A binder for the chemotaxis protein CheW from Rhodoblastus sp. faced a mixed chemical problem. The site was a stretch of strands and loops where greasy side chains lay among charged ones and backbone groups, and covering such a surface means displacing water without leaving polar atoms unpaired. All structures and binding changes here are a computational model's predictions, not laboratory observations.

The target: MSFEPSRMSSEAPRAAANALDGYFSIKVADDVFGLPVTRVQTIFRIGPVTRAPGGPRDIVGLVNLRGKIVTAVSLRRRLGLKAEGDGPGSLAIGIEHAGEAFALLVDEIGDVLSLAPDTTVAPPPHIARGRAKFAAAYHRVAGTLMPLLNIDAVFDFTEDR

The starting design, an 83-residue, three-helix minibinder: MSKSSEKKEESIKLFKEAVELLKELQKQGEVSSEIASQLLDLFERLLEDIIDDFIDDEEDIDDHLKLMRQLLKHMKKAYEESQ

Computed backbone of the complex, before any changes:
Amino acid sequence: MSFEPSRMSSEAPRAAANALDGYFSIKVADDVFGLPVTRVQTIFRIGPVTRAPGGPRDIVGLVNLRGKIVTAVSLRRRLGLKAEGDGPGSLAIGIEHAGEAFALLVDEIGDVLSLAPDTTVAPPPHIARGRAKFAAAYHRVAGTLMPLLNIDAVFDFTEDR
Amino acid sequence: MSKSSEKKEESIKLFKEAVELLKELQKQGEVSSEIASQLLDLFERLLEDIIDDFIDDEEDIDDHLKLMRQLLKHMKKAYEESQ
Repeated sequence: MSFEPSRMSSEAPRAAANALDGYFSIKVADDVFGLPVTRVQTIFRIGPVTRAPGGPRDIVGLVNLRGKIVTAVSLRRRLGLKAEGDGPGSLAIGIEHAGEAFALLVDEIGDVLSLAPDTTVAPPPHIARGRAKFAAAYHRVAGTLMPLLNIDAVFDFTEDR
Repeated sequence: MSKSSEKKEESIKLFKEAVELLKELQKQGEVSSEIASQLLDLFERLLEDIIDDFIDDEEDIDDHLKLMRQLLKHMKKAYEESQ
């Protein structure tokens, strides 16, 4: 028998004091992901891509972000989708991971959504193995299922070598 | 009126509104200092890209403005709900 009287405290946390918890809806082919607004450093259309031979396939190459050379990663390729939208003019999101700036190539960036904890649902059964690691959580939004993007997994290429 | 000048003026207006809302939400305890700073940093970078002429492609400028508007809409909704 266990007692937890301290959890009866009237000091319930208020969404971690964060009324601005929000997610950009990111479209990639027919998929939509939630991307935390606090993880976005900027948005831009990429210019010329410098290929990096011998690197992971999901790395498109190097691109210029305001004079800084950053690695461009295709979310389409990470998800095992058709390789499209990874050349000049493509939309990219600037994201920092492990002290390094990346350009994450996506098809569209949409509205900001608030995702209440009570919309969280269990992971769908029988998810394709190569795609399950890129979802940190799942929410039901307007009658459809939206994964939250696992940003750390997206930029972790240690197993791709 | 220049389209570039008009879009720069809009970006400045959006930034100023975001600053005021973040200050108010933070004062009300609705957002932590860390989250407010992260969002302010995003707004500042988007603004600087436009006003410092780091981008002059109209589509790229429109993407920046769209993102700022969407973030501000989210913050306004949060503020209204905190009342």

Each candidate was built on the best design so far, the incumbent, and compared with it. Mutations always refer to the binder.

## Candidate 1: position 71

The Leu71Asp mutation severely compromised predicted affinity. Leu71, in helix 3, had rested against the target's Phe24 and Val37, and with aspartate there the model found no reliable binding mode. A carboxylate is costly to strip of water, and these hydrocarbon neighbours probably offered nothing in return.

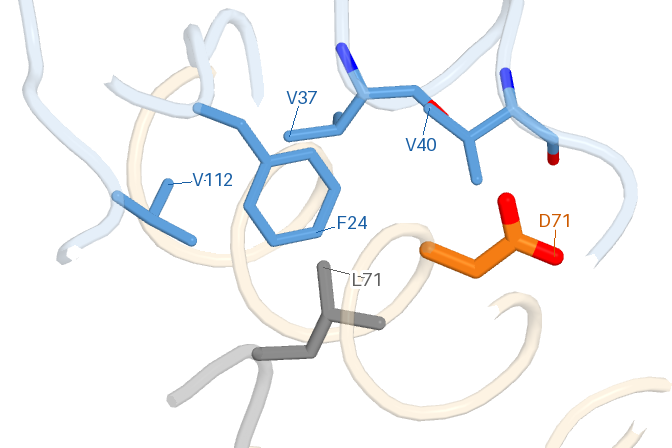
Leu71Asp laid onto the earlier pose near target Phe24, Val37, Val40 and Val112, with the old side chain gray, the new one orange and target residues blue. In every panel, a dashed line is a polar contact in that particular model; the text follows the consensus of the predictions, so the two can differ.

## Candidate 2: positions 30, 67 and 70

Glu30Asp + Leu67Asn + Gln70Met probably made a far worse binder, and its placement was uncertain. Leu67 had nestled among the target's Phe24, Ile43 and Ile109, while Gln70 had hydrogen-bonded to target Asp111. Glu30, in a loop, had bonded through its backbone to target Ala19. A polar amide at the greasy position 67 was a plausible culprit, though it was not tested alone.

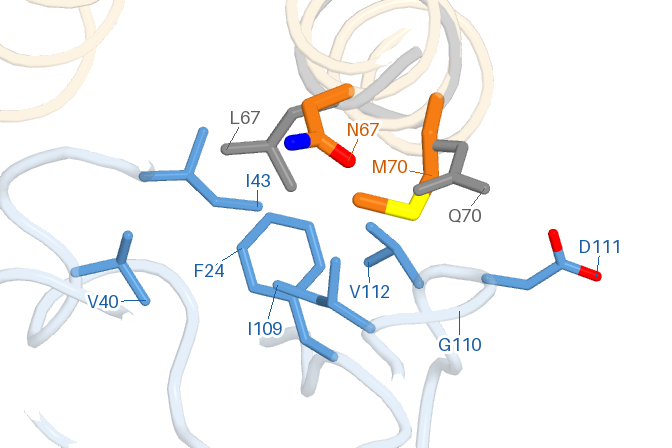
Leu67Asn and Gln70Met laid onto the earlier pose near target Phe24, Ile43, Ile109 and Asp111.

## Candidate 3: positions 35, 39, 48 and 71

Computed against the incumbent, Ile35Val + Leu39Ala + Glu48Arg + Leu71Gln was strongly negative for binding. No dependable pose emerged. In helix 2, Ile35 and Leu39 had touched the target's Thr38 and Leu20, respectively, and both shrank. Position 48 turned positive near target Arg66, and position 71 again became polar. Any of these could have contributed.

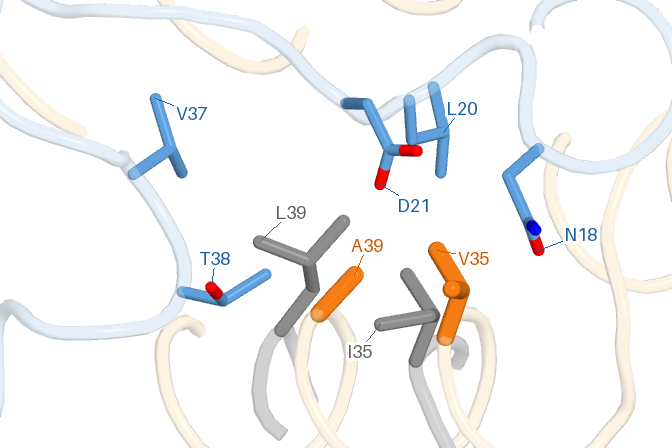
Ile35Val and Leu39Ala near target Leu20, Val37 and Thr38.

## Candidate 4: position 42

Predicted binding strength for Leu42Val seemed level with the incumbent, which stayed. Leucine had lain against the target's Val40 and Gln41, whereas the shorter valine only grazed target Val37 and Thr38. Other contacts shuffled, with binder Arg45 gaining a hydrogen bond to the target's Val40 backbone. The full reach of leucine appeared dispensable here.

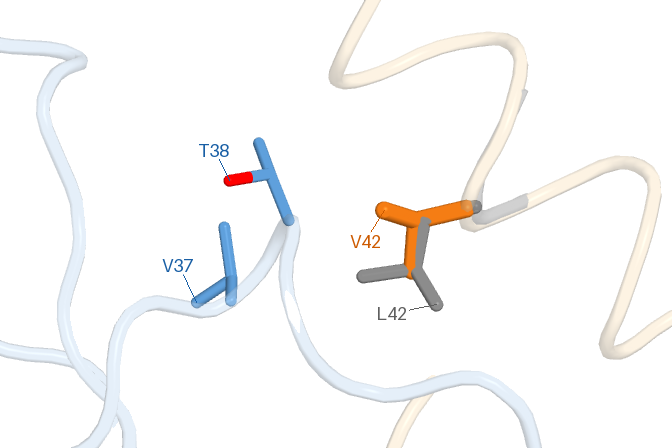
Leu42Val near target Val37 and Thr38, with the old binder laid onto the new pose.

## Candidate 5: position 52

The modelled effect of Asp52Arg on binding was positive, and it became the incumbent. Neither residue at this loop position made a lasting contact with the target, and binder His74 even lost its hydrogen bond to the target's Asp21 backbone. The contacts did not explain the gain. Easing repulsion within a very acidic stretch of the binder was one possibility.

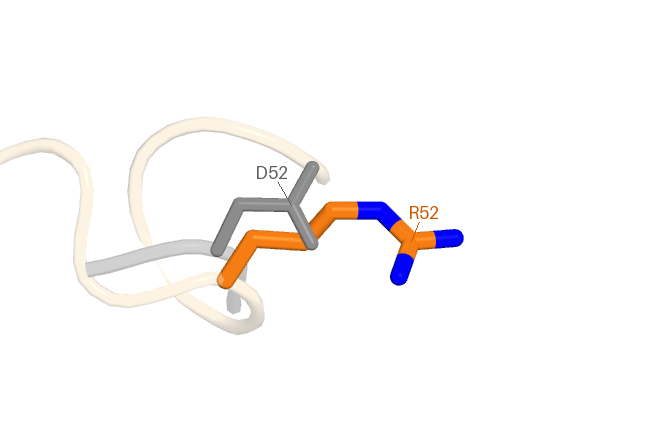
Asp52Arg, with no target residue close enough to be drawn.

## Candidate 6: positions 49, 57 and 70

The Asp49Asn + Asp57Glu + Gln70Ala mutations compromised predicted affinity. Asp49, in helix 2, had formed a salt bridge with target Arg66, and the neutral asparagine hydrogen-bonded to target Thr42 instead. Positions 57 and 70 had been only marginally engaged in this incumbent. Binder Glu59 also lost its salt bridge to target Arg45, so weaker charge pairing may have accounted for the decline.

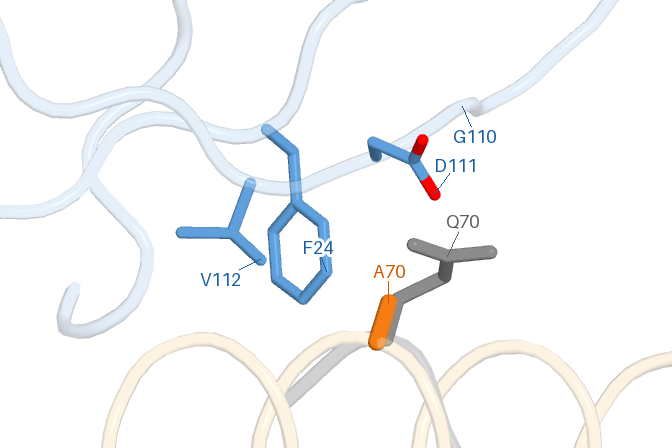
Gln70Ala near target Phe24, Gly110, Asp111 and Val112.

## Candidate 7: position 32

Ser32Thr was probably a neutral change in the model and was not kept. This loop residue held its backbone hydrogen bond to target Ala17, an interaction available to either amino acid. Threonine's extra methyl group added some packing against that alanine, apparently too little to matter.

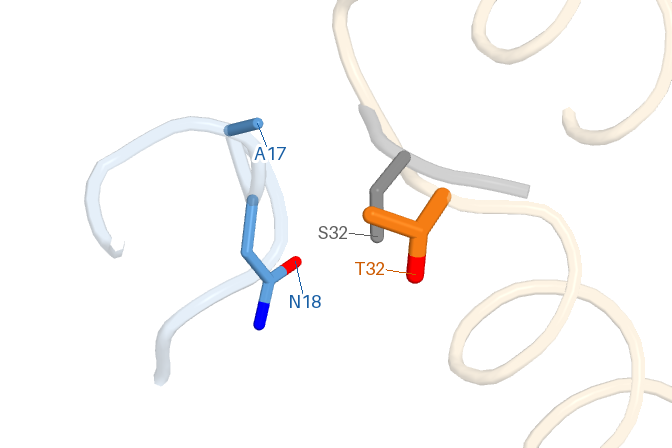
Ser32Thr near target Ala17 and Asn18.

## Candidate 8: positions 22, 25, 70 and 74

In the computed comparison, Leu22Gly + Leu25Ile + Gln70Asn + His74Val came out heavily negative for binding, with no trustworthy pose. His74, in helix 3, had covered the target's Leu20 and Val112 and hydrogen-bonded to the Leu20 backbone, which a valine side chain cannot do. Leu25 had also leaned on target Leu20, and glycine at 22 may have loosened helix 1. Damage to the interface and to the fold could not be separated.

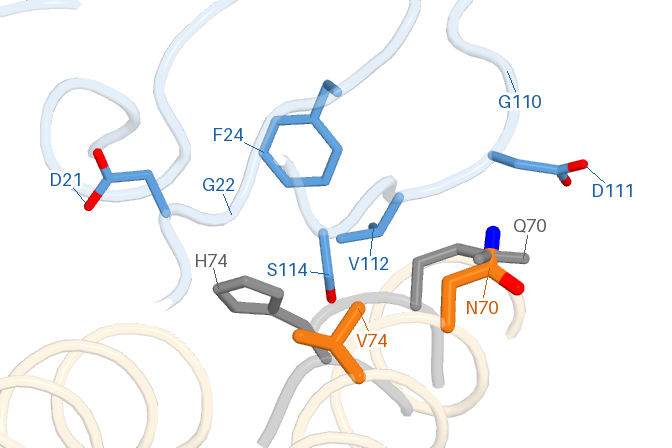
His74Val and Gln70Asn near target Asp21, Gly22, Asp111 and Val112.

## Candidate 9: positions 42, 57, 60 and 71

Predicted binding for Leu42Gly + Asp57Gln + Asp60Glu + Leu71Phe seemed far weaker than for the incumbent. The model could not place this candidate with confidence. Phenylalanine kept position 71 hydrophobic but may have been too bulky beside the target's Phe24 and Val37. Glycine at 42 both removed packing and risked destabilizing helix 2, so the ring could not be singled out, nor could the milder changes near target Arg45.

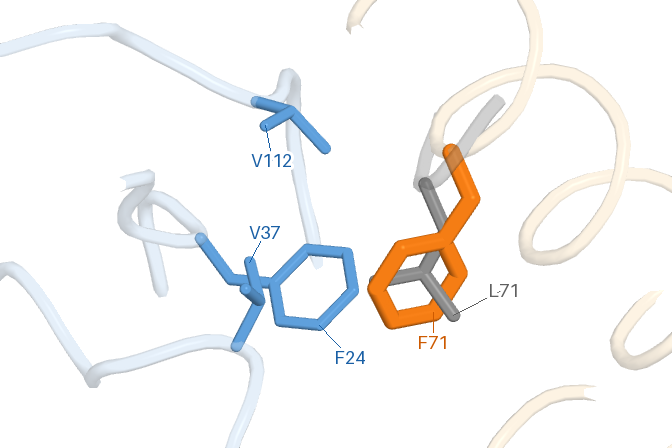
Leu71Phe near target Phe24, Val37 and Val112.

## Candidate 10: positions 32, 35, 49 and 66

The computed effect of Ser32Asn + Ile35Val + Asp49Ser + Lys66Arg on binding was negative. Binder positions 32 and 66 kept their hydrogen bonds to the backbones of target Ala17 and Ile109. Val35, however, no longer reached target Thr38, and Ser49 offered target Arg66 a hydrogen bond in place of a salt bridge. Both candidates that neutralized Asp49 had now fared worse, suggesting that its charge helped, although each carried other mutations.

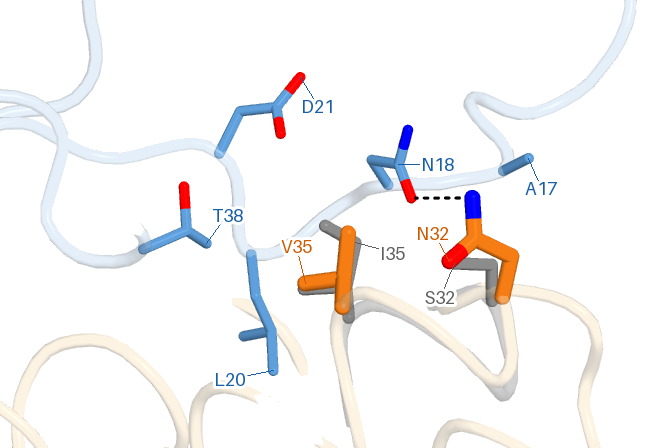
Ile35Val and Ser32Asn near target Ala17, Asn18, Leu20 and Thr38.

## Candidate 11: positions 31, 39, 63 and 73

The Val31Ala + Leu39Phe + Asp63Glu + Lys73Tyr mutations sharply reduced predicted affinity. The pose shifted: Phe39 met the target's Gly22, Val37 and Val112, but neither it nor Ala31 retained the old packing on target Leu20. The binder's first loop lost its backbone bonds to target Ala17 and Ala19. Glu63 preserved the salt bridge to target Arg45, and Tyr73 found no steady partner. The larger ring at 39 may have pushed the binder out of register.

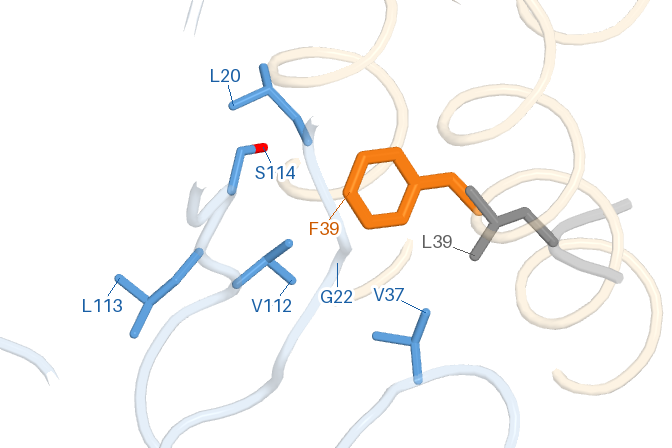
Leu39Phe near target Leu20, Gly22, Val37 and Val112.

## Candidate 12: positions 42, 46, 59 and 74

Leu42Val + Leu46Phe + Glu59Arg + His74Tyr probably made a better binder, according to the model, and took over as incumbent. Tyr74 spread across the target's Leu20, Gly22, Val112 and Ser114, hydrogen-bonding to the backbone from Ala19 to Asp21. Tyrosine suits such an edge because it combines a broad ring with a polar tip. In helix 2, Phe46 settled on target Val40, which the smaller Val42 had vacated.

There were apparent costs. Arg59 replaced a salt bridge to target Arg45 with a like-charge pairing, and binder residues 30 and 32 lost their backbone bonds to the target. The aromatic contacts plausibly outweighed these, though neither ring was tested alone.

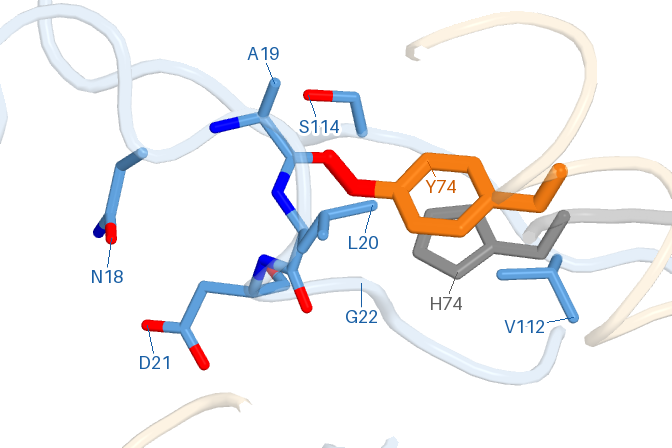
His74Tyr near target Ala19, Leu20, Asp21, Gly22, Val112 and Ser114.

## Candidate 13: positions 32, 39, 63 and 67

Computed against the new incumbent, Ser32Arg + Leu39Ile + Asp63Asn + Leu67Glu was deeply negative for binding and yielded no convincing pose. Glu67 put a charge where leucine had met the target's Phe24, Ile43 and Ile109, echoing the earlier polar substitution there. Asn63 also gave up the charge that had paired with target Arg45, and Ile39 changed the shape presented to target Leu20, so the blame may have been shared.

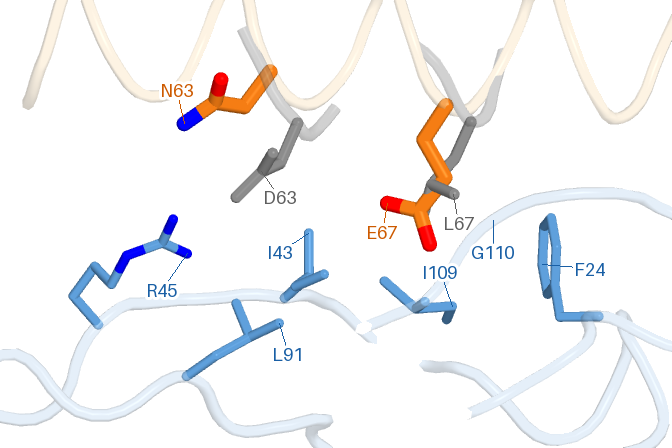
Leu67Glu and Asp63Asn laid onto the earlier pose near target Phe24, Ile43, Arg45 and Ile109.

## Candidate 14: position 30

Modelled binding strength for Glu30Ile seemed about equal to that of the incumbent, which remained in place. Glu30 no longer had a stable target contact, and isoleucine merely brushed the target's Ala15, Ala16 and Ala19. A hydrophobic side chain presumably earned little with so little surface to bury.

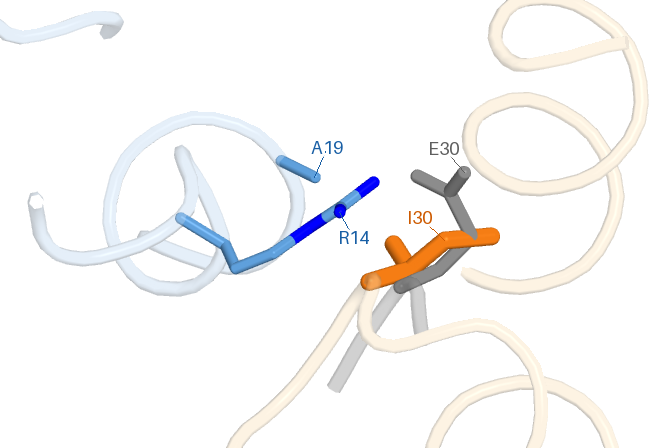
Glu30Ile near target Arg14 and Ala19.

## Candidate 15: positions 32, 35 and 60

The predicted effect of Ser32Thr + Ile35Lys + Asp60Glu on binding was positive, and all three were kept. Ile35 had scarcely reached target Leu20, whereas lysine laid its hydrocarbon stem on it and formed a salt bridge with target Asp21. In helix 3, Glu60 retained the aspartate's contacts with target Phe44 and Arg45 and, being longer, also paired with target Arg66. Thr32 made no persistent contact. The new charge pairs were the likeliest explanation, though their separate contributions were unknown.

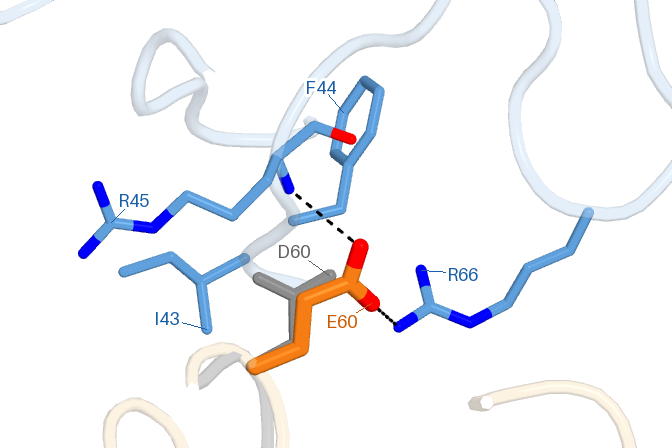
Asp60Glu near target Ile43, Phe44, Arg45 and Arg66.

## The resulting design

Candidate 15 was the overall best, with a confidently modelled interface and far better predicted binding than the start. It carried Ser32Thr + Ile35Lys + Leu42Val + Leu46Phe + Asp52Arg + Glu59Arg + Asp60Glu + His74Tyr.

Its sequence: MSKSSEKKEESIKLFKEAVELLKELQKQGEVTSEKASQLLDVFERFLEDIIRDFIDDEREIDDHLKLMRQLLKYMKKAYEESQ

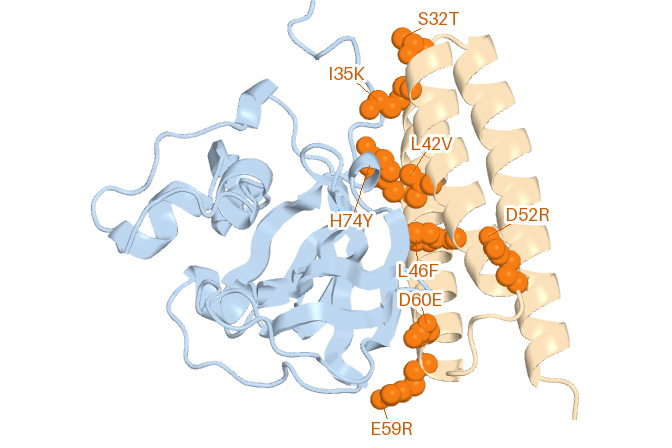
The whole final complex, with the target pale blue, the binder pale orange and side chains that differ from the start as orange spheres.

The predictions favored leucines at binder positions 67 and 71, covering the target's Phe24, Ile43, Ile109, Val37 and Val112, with Val31 and Leu39 against target Leu20. They also favored, as part of a group of mutations, phenylalanine at 46 over target Val40 and tyrosine at 74, where the loop offered both packing surface and backbone partners.

Around this core, the preferred designs had charges long enough to reach their partners: binder Lys35 to target Asp21, binder Glu60 to target Arg66, and binder Asp63 to target Arg45. Binder Asp49 seemed worth retaining, although it ended up hydrogen-bonded to target Thr42. Arginine at 52 helped without a steady contact, while positions 30, 32 and 42 allowed some latitude.

The clearest thing to avoid was a charge at position 71. With less certainty, since they came in combinations, the predictions also disfavored polar residues at 67, phenylalanine at 39 or 71, and glycine within the helices.